The target was a bacterial phosphate ABC transporter substrate-binding protein.

Target sequence: MLKYSIWLIVLLSGTAWAEKLTSTEPANLILVANINDTIAPDELDVQAIIRGDQGNWSNGDPILLVLPGREAEIYEQVSRGAFGESGMMMQKRWLKLVFSGRGNPPRYADSEKEMIDFVLNTPGSAAVIRAQHHQDLTQLLVKAI

Starting minibinder: MSLEEVKEVVAVAVQELDEGEGFSEEAMEVMRQMMEILYSGDNEDIEESIREKARKLKKILND

The predicted pose of the binder on its target:
């Protein structure tokens, strides 16, 4: 019983994980895409993709976008850093687009890990994530934001 | 609830999103859940799941 309590104290007193992870500075963001297209990374219009102004890749295939849900750590970082407005406004815009028939439904993930896993396993998909993951994603098309 | 009623409820909700300030967070969450059902596409109960969400959305919009 008490051995778990001692472990928790050591973990909490170590790097103060909660403080650093939950109070992150503005993140450096990247777009990652699982496409076989010959599109050069600098031809990707990240803002057009994340705002739904571009719904298809150059070959005509739909962009399968995964967005952070409101429970995801990067929710406001992605919305403010890539979408350009608050997370609430990002969600509102996408609801209007989808239900007006103007956009493909995005997937919402509750963690950055779920976003990464989705993109890795889903051809035609894209997400905006933190740049720190770049070196683990060499099979994906990557563009710095 | 009929398919036509579902479409009407969604059309009203979209109009309120477009026009209204302070559109309910509860209504937005229900619409997000409907979008998730449509995206998944694999559930045999998709039609009934959408109808259930549409009923809930209608209640929120009429409140």
């Amino acid at each position: 019983m008490l051995k778990y309590s001692i472990w928790l104290i050591v973990l909490l007193s170590g790097t103060a994980w909660a403080e650093k992870l939950t109070s992150t500075e503005p993140a450096n963001l990247i777009l990652v895409a699982n496409i076989n297209d010959t599109i050069a990374p600098d031809e990707l219009d990240v803002q057009a993709i994340i705002r739904g102004d571009q719904g298809n890749w150059s070959n005509g295939d739909p962009i399968l976008l995964v967005l952070p849900g409101r429970e995801a750590e990067i929710y406001e970082q992605v919305s403010r850093g890539a979408f350009g407005e608050s997370g609430m406004m990002m969600q509102k815009r996408w609801l209007k687009l989808v239900f007006s028939g103007r956009g493909n439904p995005p997937r919402y993930a509750d963690s950055e890990k779920e976003m990464i896993d989705f993109v890795l396993n889903t051809p035609g998909s894209a997400a905006v994530i933190r740049a720190q993951h770049h070196q683990d994603l060499t099979q994906l098309l990557v563009k710095a934001i | 609830m009929s398919l036509e009623e579902v479409k009407e409820v969604v059309a009203v909700a979209v109009q309120e999103l477009d026009e209204g300030e302070g559109f309910s967070e509860e209504a937005m969450e229900v619409m997000r859940q409907m979008m998730e059902i449509l995206y998944s596409g694999d559930n045999e109960d998709i039609e009934e799941s959408i109808r259930e969400k549409a009923r809930k959305l209608k209640k929120i919009l009429n409140d």

All structures and effects described here came from computation, so they are plausible predictions that no experiment has checked.

## Round 1: V14A+L17M+M28F+M31A

On binder helix 1, Val14 grazed the target's Phe99 and Ser100, and Leu17 met its Lys92, Leu95 and Lys96. On helix 2, Met28 touched the target's Met88, Gln91, Lys92 and Leu95, and Met31 its Leu95 and Phe99. The combination appeared detrimental to predicted binding. Ala14 and Met17 settled against Phe99, but Phe28 missed Gln91 and the binder's Met35 left Phe99. The two alanines may have underfilled the interface.

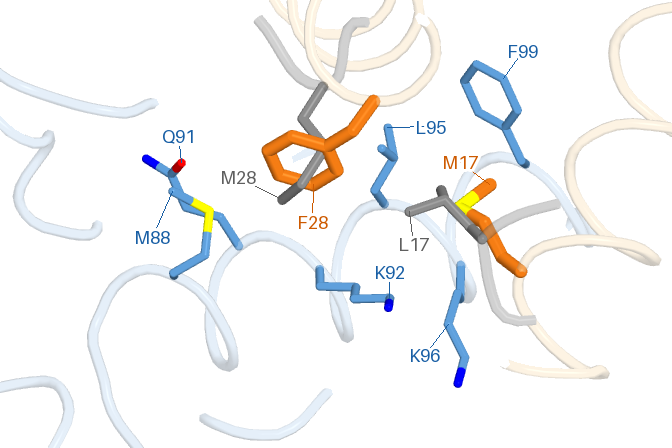
M28F and L17M near the target's Met88, Lys92, Leu95 and Phe99, with old side chains gray, new ones orange and target residues blue. Throughout, dashed lines are the polar contacts of just the one model drawn; the text goes by what most predictions agree on, which may be fewer bonds.

## Round 2: D18I+M34V

Asp18 formed a salt bridge with the target's Lys96, and Met34 lay against its Phe99. Basically, the pair pushed predicted binding sharply downward, leaving no reliable complex. Either the lost charge or the shorter side chain could have been responsible.

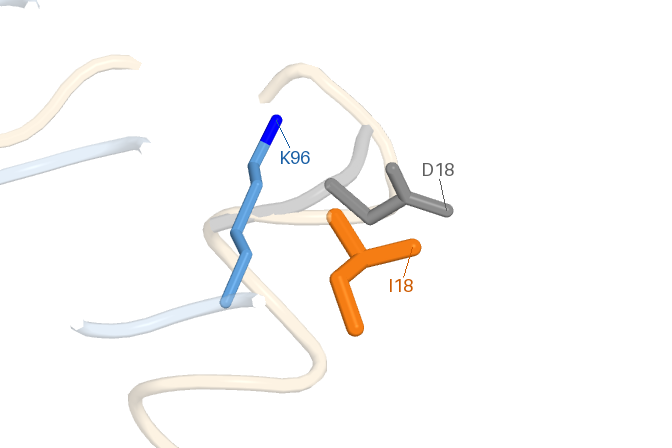
D18I beside the target's Lys96.

## Round 3: M28F+M35Q+Y39R+K59A

Met28 sat by the target's Met88 and Leu95, Met35 reached its Leu95, Val98, Phe99, Pro105 and Tyr108, and Tyr39 covered its Pro105 to Arg107 and Phe118. Lys59, on helix 3, had no lasting contact. In this variant, predicted recognition was better, and it became the current lead.

Phe28 rested on Met88, Gln91 and Leu95, Gln35 kept Leu95, Val98 and Phe99, and the binder's Arg32 gained a hydrogen bond to Gln91. Arg39 touched Pro105 and the like-charged Arg107. Aromatic packing at 28 may have helped, but no replacement was isolated.

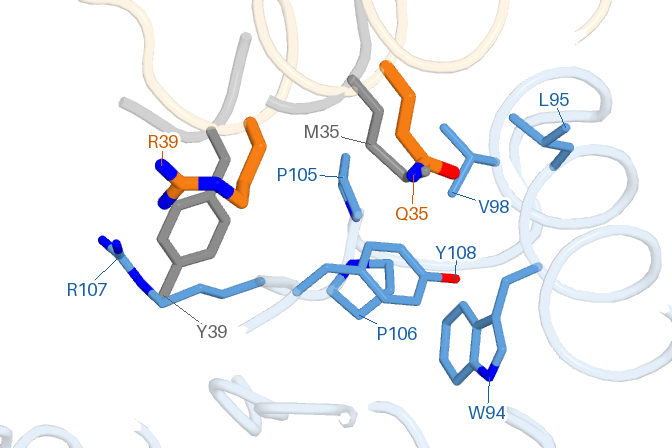
M35Q and Y39R near the target's Leu95, Val98, Pro105 and Arg107.

## Round 4: L17W+Q35I

Leu17 touched the target's Lys92 and Leu95, and Gln35 its Leu95, Val98 and Phe99. The pair appeared very detrimental to modelled binding, and no dependable pose emerged. Tryptophan may have been too bulky, or β-branched isoleucine the wrong shape.

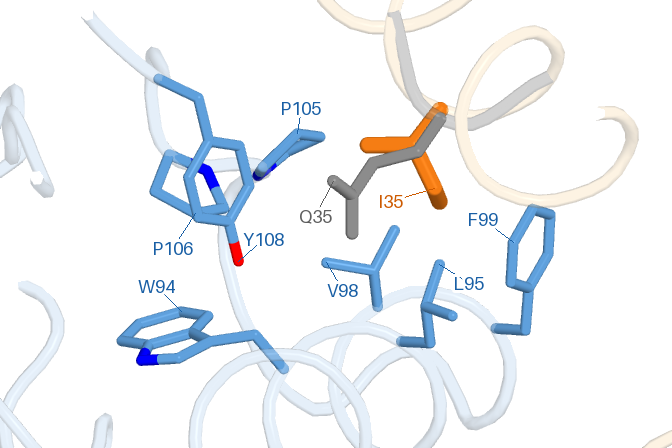
Q35I overlaid on the earlier pose, near the target's Leu95, Val98 and Phe99.

## Round 5: F28K

Phe28 lay on the target's Met88, Gln91 and Leu95. Basically, F28K pushed predicted binding far downward, with no credible docking. Lysine probably suited this largely nonpolar patch poorly and brought positive charge near the target's Lys92.

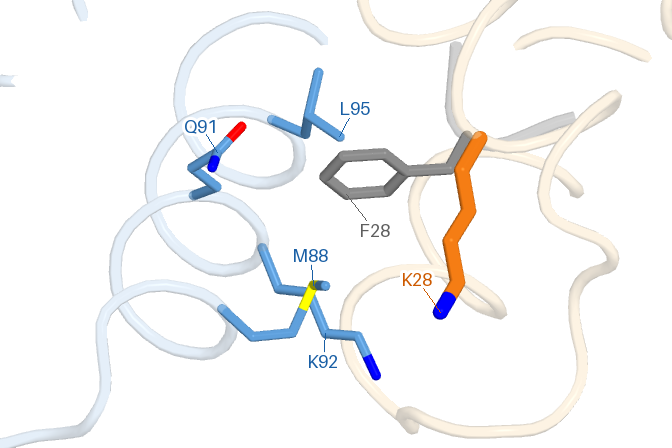
F28K overlaid on the earlier pose, by the target's Met88, Gln91, Lys92 and Leu95.

## Round 6: R39G

Arg39 leaned on the target's Pro105 and Arg107. In the R39G variant, computed recognition was poorer. Gly39 only brushed Pro105, while the binder's Met31 lost Phe99 and Arg32 lost its hydrogen bond. Arginine's packing apparently outweighed any charge repulsion, and glycine may also have loosened the helix.

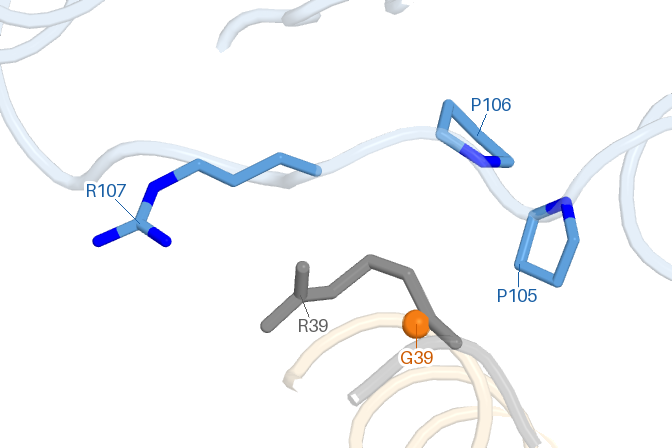
R39G by the target's Pro105, Pro106 and Arg107.

## Round 7: M31A+M34T+L38Y+D42N

Met31, Met34 and Leu38 all touched the target's Phe99, with Met31 also on its Leu95. Asp42, in a loop, had no regular partner. The set appeared strongly detrimental to predicted binding, and the model could not place the binder reliably. Reshaping three neighbors of Phe99 probably spoiled their nonpolar cradle.

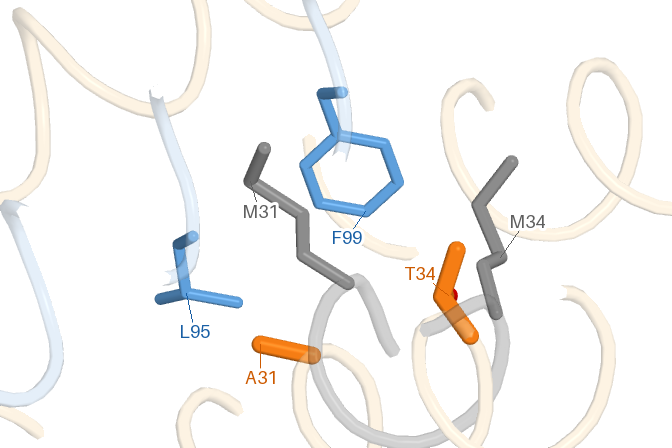
M31A and M34T by the target's Leu95 and Phe99.

## Round 8: M31L+M34I+Q35G+R39Q

These four helix 2 residues spanned the target's Leu95, Val98, Phe99, Pro105 and Arg107. Basically, the replacements pushed expected binding steeply downward, and the pose became uncertain. Glycine removed a packing side chain and tends to weaken helices, though the other changes may have contributed.

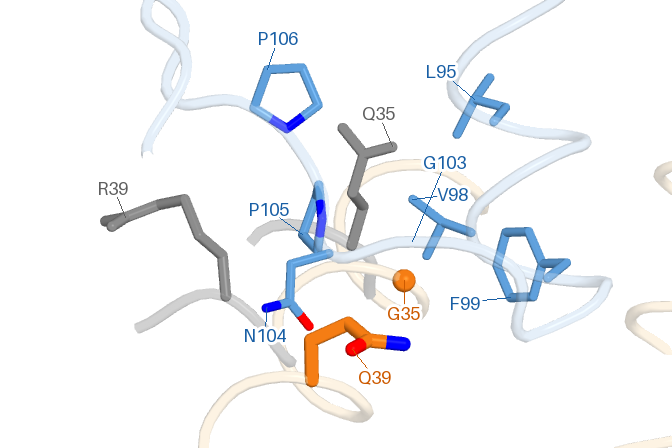
Q35G and R39Q near the target's Val98, Phe99 and Pro105.

## Round 9: D18R+M31E+R32H+L38A

Asp18 paired with the target's Lys96, Met31 and Leu38 met its Phe99, and Arg32 engaged its Gln91 and Tyr108. In this variant, predicted recognition was much poorer, with no trustworthy pose. Likely liabilities included arginine facing a lysine, glutamate against nonpolar residues, and lost bulk at 38.

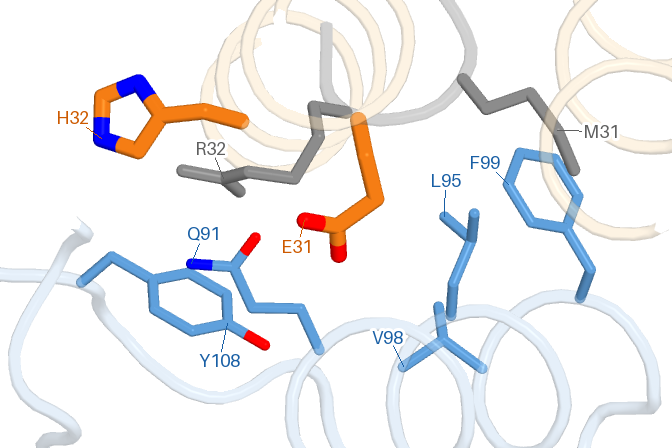
M31E and R32H near the target's Gln91, Leu95, Phe99 and Tyr108.

## Round 10: R39W

Arg39 rested against the target's Pro105 and Arg107. R39W appeared detrimental to computed binding. Trp39 added the target's Pro106 and Phe118 and hydrogen-bonded to the Pro105 backbone, but the binder's Met31 lost Phe99 and Arg32 lost its bond to Gln91. Gains at the edge may have cost a good fit in the center.

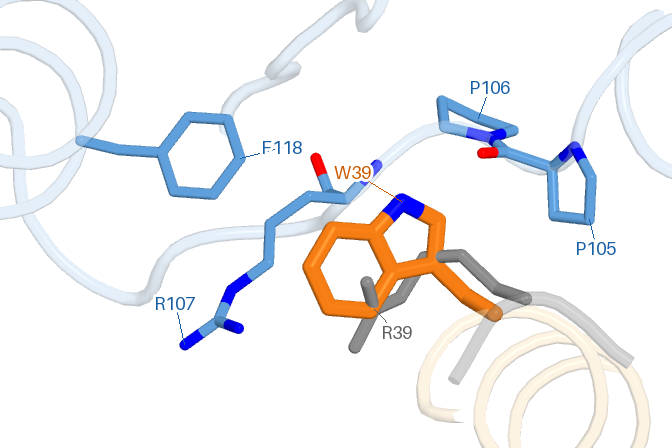
R39W by the target's Pro105, Pro106, Arg107 and Phe118.

## Round 11: V10W

Val10, on helix 1, touched the target's Phe99. Basically, V10W pushed predicted binding a long way downward, and no convincing complex formed. The large indole ring probably could not fit where valine had.

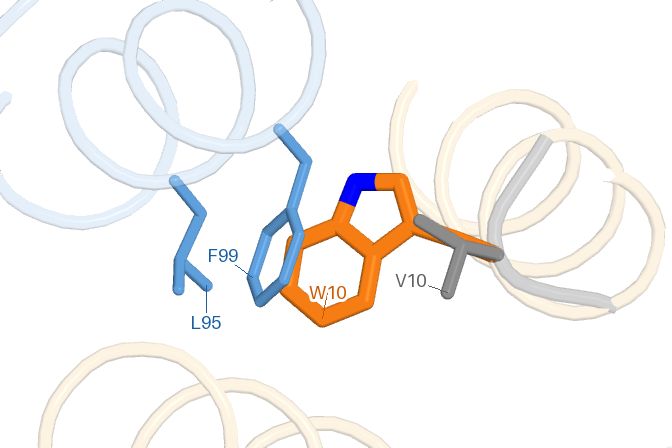
V10W overlaid on the earlier pose, near the target's Leu95 and Phe99.

## Round 12: L17W+M31Y+Q35L+L38Y

Leu17, Met31 and Gln35 all met the target's Leu95, and Leu38 met its Phe99. In this variant, modelled recognition was far poorer, with no settled pose. Three new aromatic side chains plausibly overcrowded the interface.

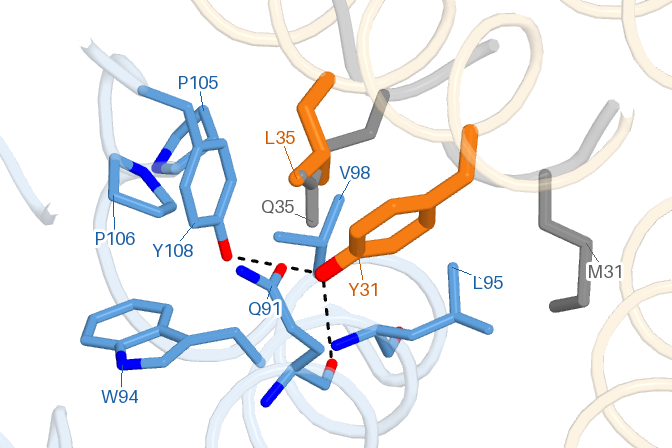
Q35L and M31Y near the target's Leu95, Val98 and Tyr108.

## Round 13: R32L

Arg32 hydrogen-bonded to the target's Gln91 and lay against its Tyr108. R32L appeared beneficial to predicted binding and joined the current lead. Leu32 packed against Gln91 and Leu95, while the binder's Glu29 gained a salt bridge to the target's Arg70 and Gln35 reached Pro105. Leucine probably extended the nonpolar core while removing a positive charge near Arg70.

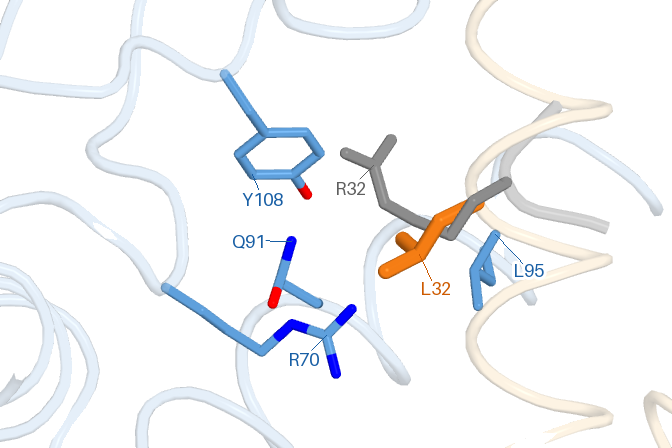
R32L among the target's Arg70, Gln91, Leu95 and Tyr108.

## Round 14: L17M+D18I

Leu17 touched the target's Lys92 and Leu95, and Asp18 bridged to its Lys96. Basically, the pair pushed predicted binding upward, and both were kept. Met17 held the old contacts and added Lys96, which Ile18 also touched. Packing along lysine's hydrocarbon stem apparently made up for the salt bridge. Both replacements had featured in earlier losing sets, so context seemed to matter.

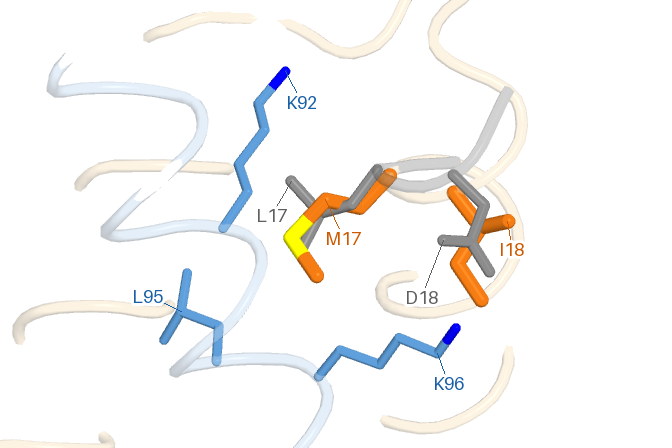
L17M and D18I by the target's Lys92, Leu95 and Lys96.

## Round 15: A11L

Ala11, on helix 1, had no consistent target contact. In the A11L variant, predicted recognition was better, making it the current lead. Leu11 reached the target's Lys96, Phe99 and Ser100, probably filling empty space. The binder's Val14 gained Lys92 and Leu95, and Gln15 hydrogen-bonded to Lys96, although Met17 and Ile18 gave up some contacts.

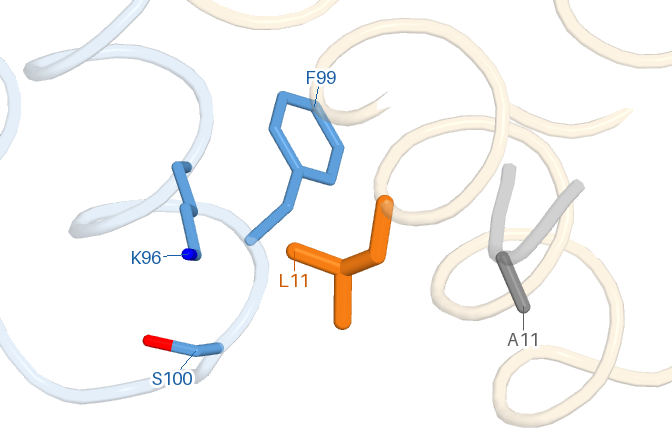
A11L by the target's Lys96, Phe99 and Ser100.

## Round 16: M34T

Met34 lay against the target's Phe99. M34T appeared detrimental to expected binding. Thr34 still touched the ring, and the binder's Ile18 shifted from the target's Arg93 to Lys96. A short, polar, β-branched residue probably covered Phe99 less well.

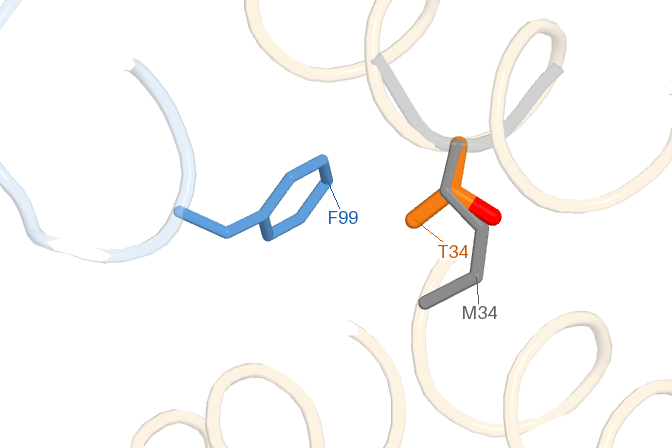
M34T beside the target's Phe99.

## Round 17: M34V+E47Q

Met34 again started on the target's Phe99, while Glu47, on helix 3, had no stable contact. Basically, the pair pushed predicted binding sharply downward. Val34 kept Phe99, Gln47 remained uninvolved, and the binder's Arg39 lost Pro106. The contacts hardly explained so large a drop, though every variant with a β-branched residue at 34 had fared worse.

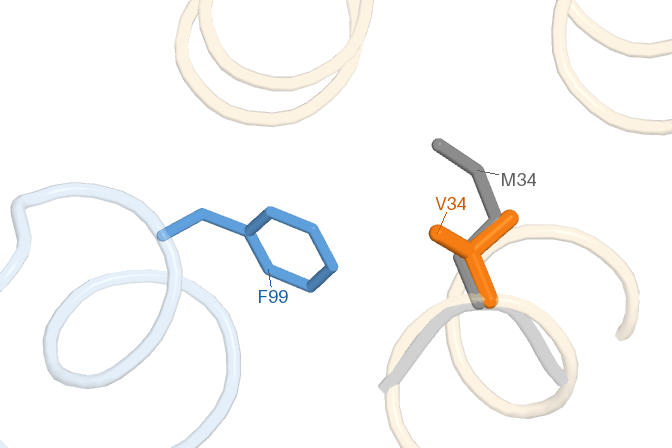
M34V beside the target's Phe99.

## Round 18: F28W

Phe28 touched the target's Met88, Gln91, Lys92 and Leu95. In the F28W variant, computed recognition was poorer. Trp28 met the same four residues, so the contacts offered no explanation, though the larger ring may have fitted less snugly.

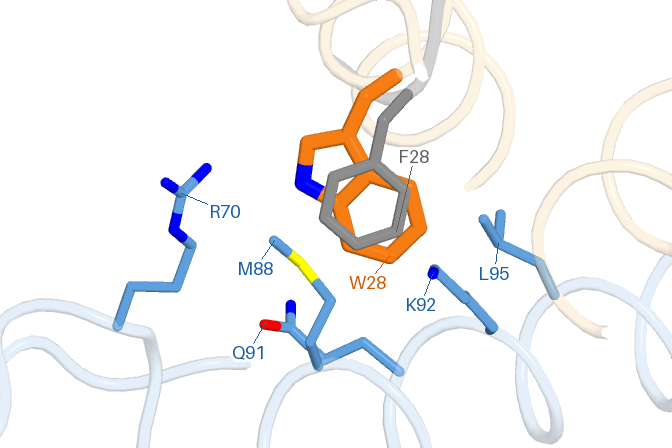
F28W near the target's Met88, Gln91, Lys92 and Leu95.

## What the predictions favor

The best design came from round 15 and carried A11L+L17M+D18I+M28F+R32L+M35Q+Y39R+K59A. Its predicted binding was far better than the start's, with a confidently modelled interface.

Final sequence: MSLEEVKEVVLVAVQEMIEGEGFSEEAFEVMLQMQEILRSGDNEDIEESIREKARKLKAILND

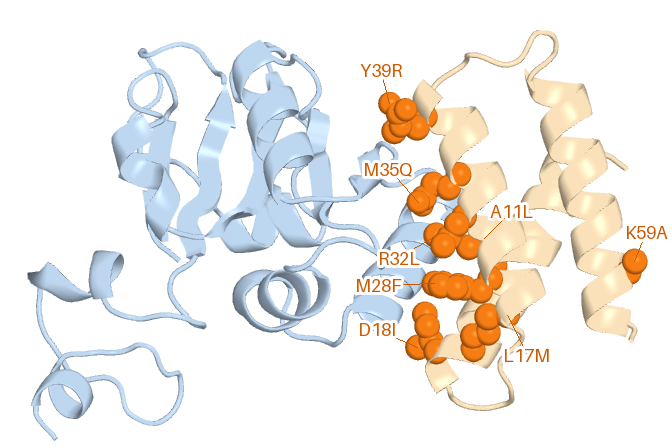
The final complex, with the target pale blue, the binder pale orange and side chains changed from the start as orange spheres.

The predictions favored a close nonpolar fit along the target's helix from Met88 to Ser100. The binder's Val10, Leu11, Met34 and Leu38 surrounded Phe99, while Val14, Phe28, Met31, Leu32 and Gln35 covered Leu95. Leucine was preferred at 11 and 32, methionine at 34, and phenylalanine over lysine or tryptophan at 28.

Around that core, the binder's Met17 and Ile18 packed against the target's Lys92, Gln15 hydrogen-bonded to Lys96, and Glu25 and Glu29 paired with Arg70. At 39, arginine did better than glycine or tryptophan despite the target's nearby Arg107.

The predictions argued against charge in the nonpolar core, β-branched residues at 34, glycine in helix 2, and tryptophan at 10, 28 or 39. Large aromatics at 17, 31 and 38 also looked risky, although they were tested only in combinations.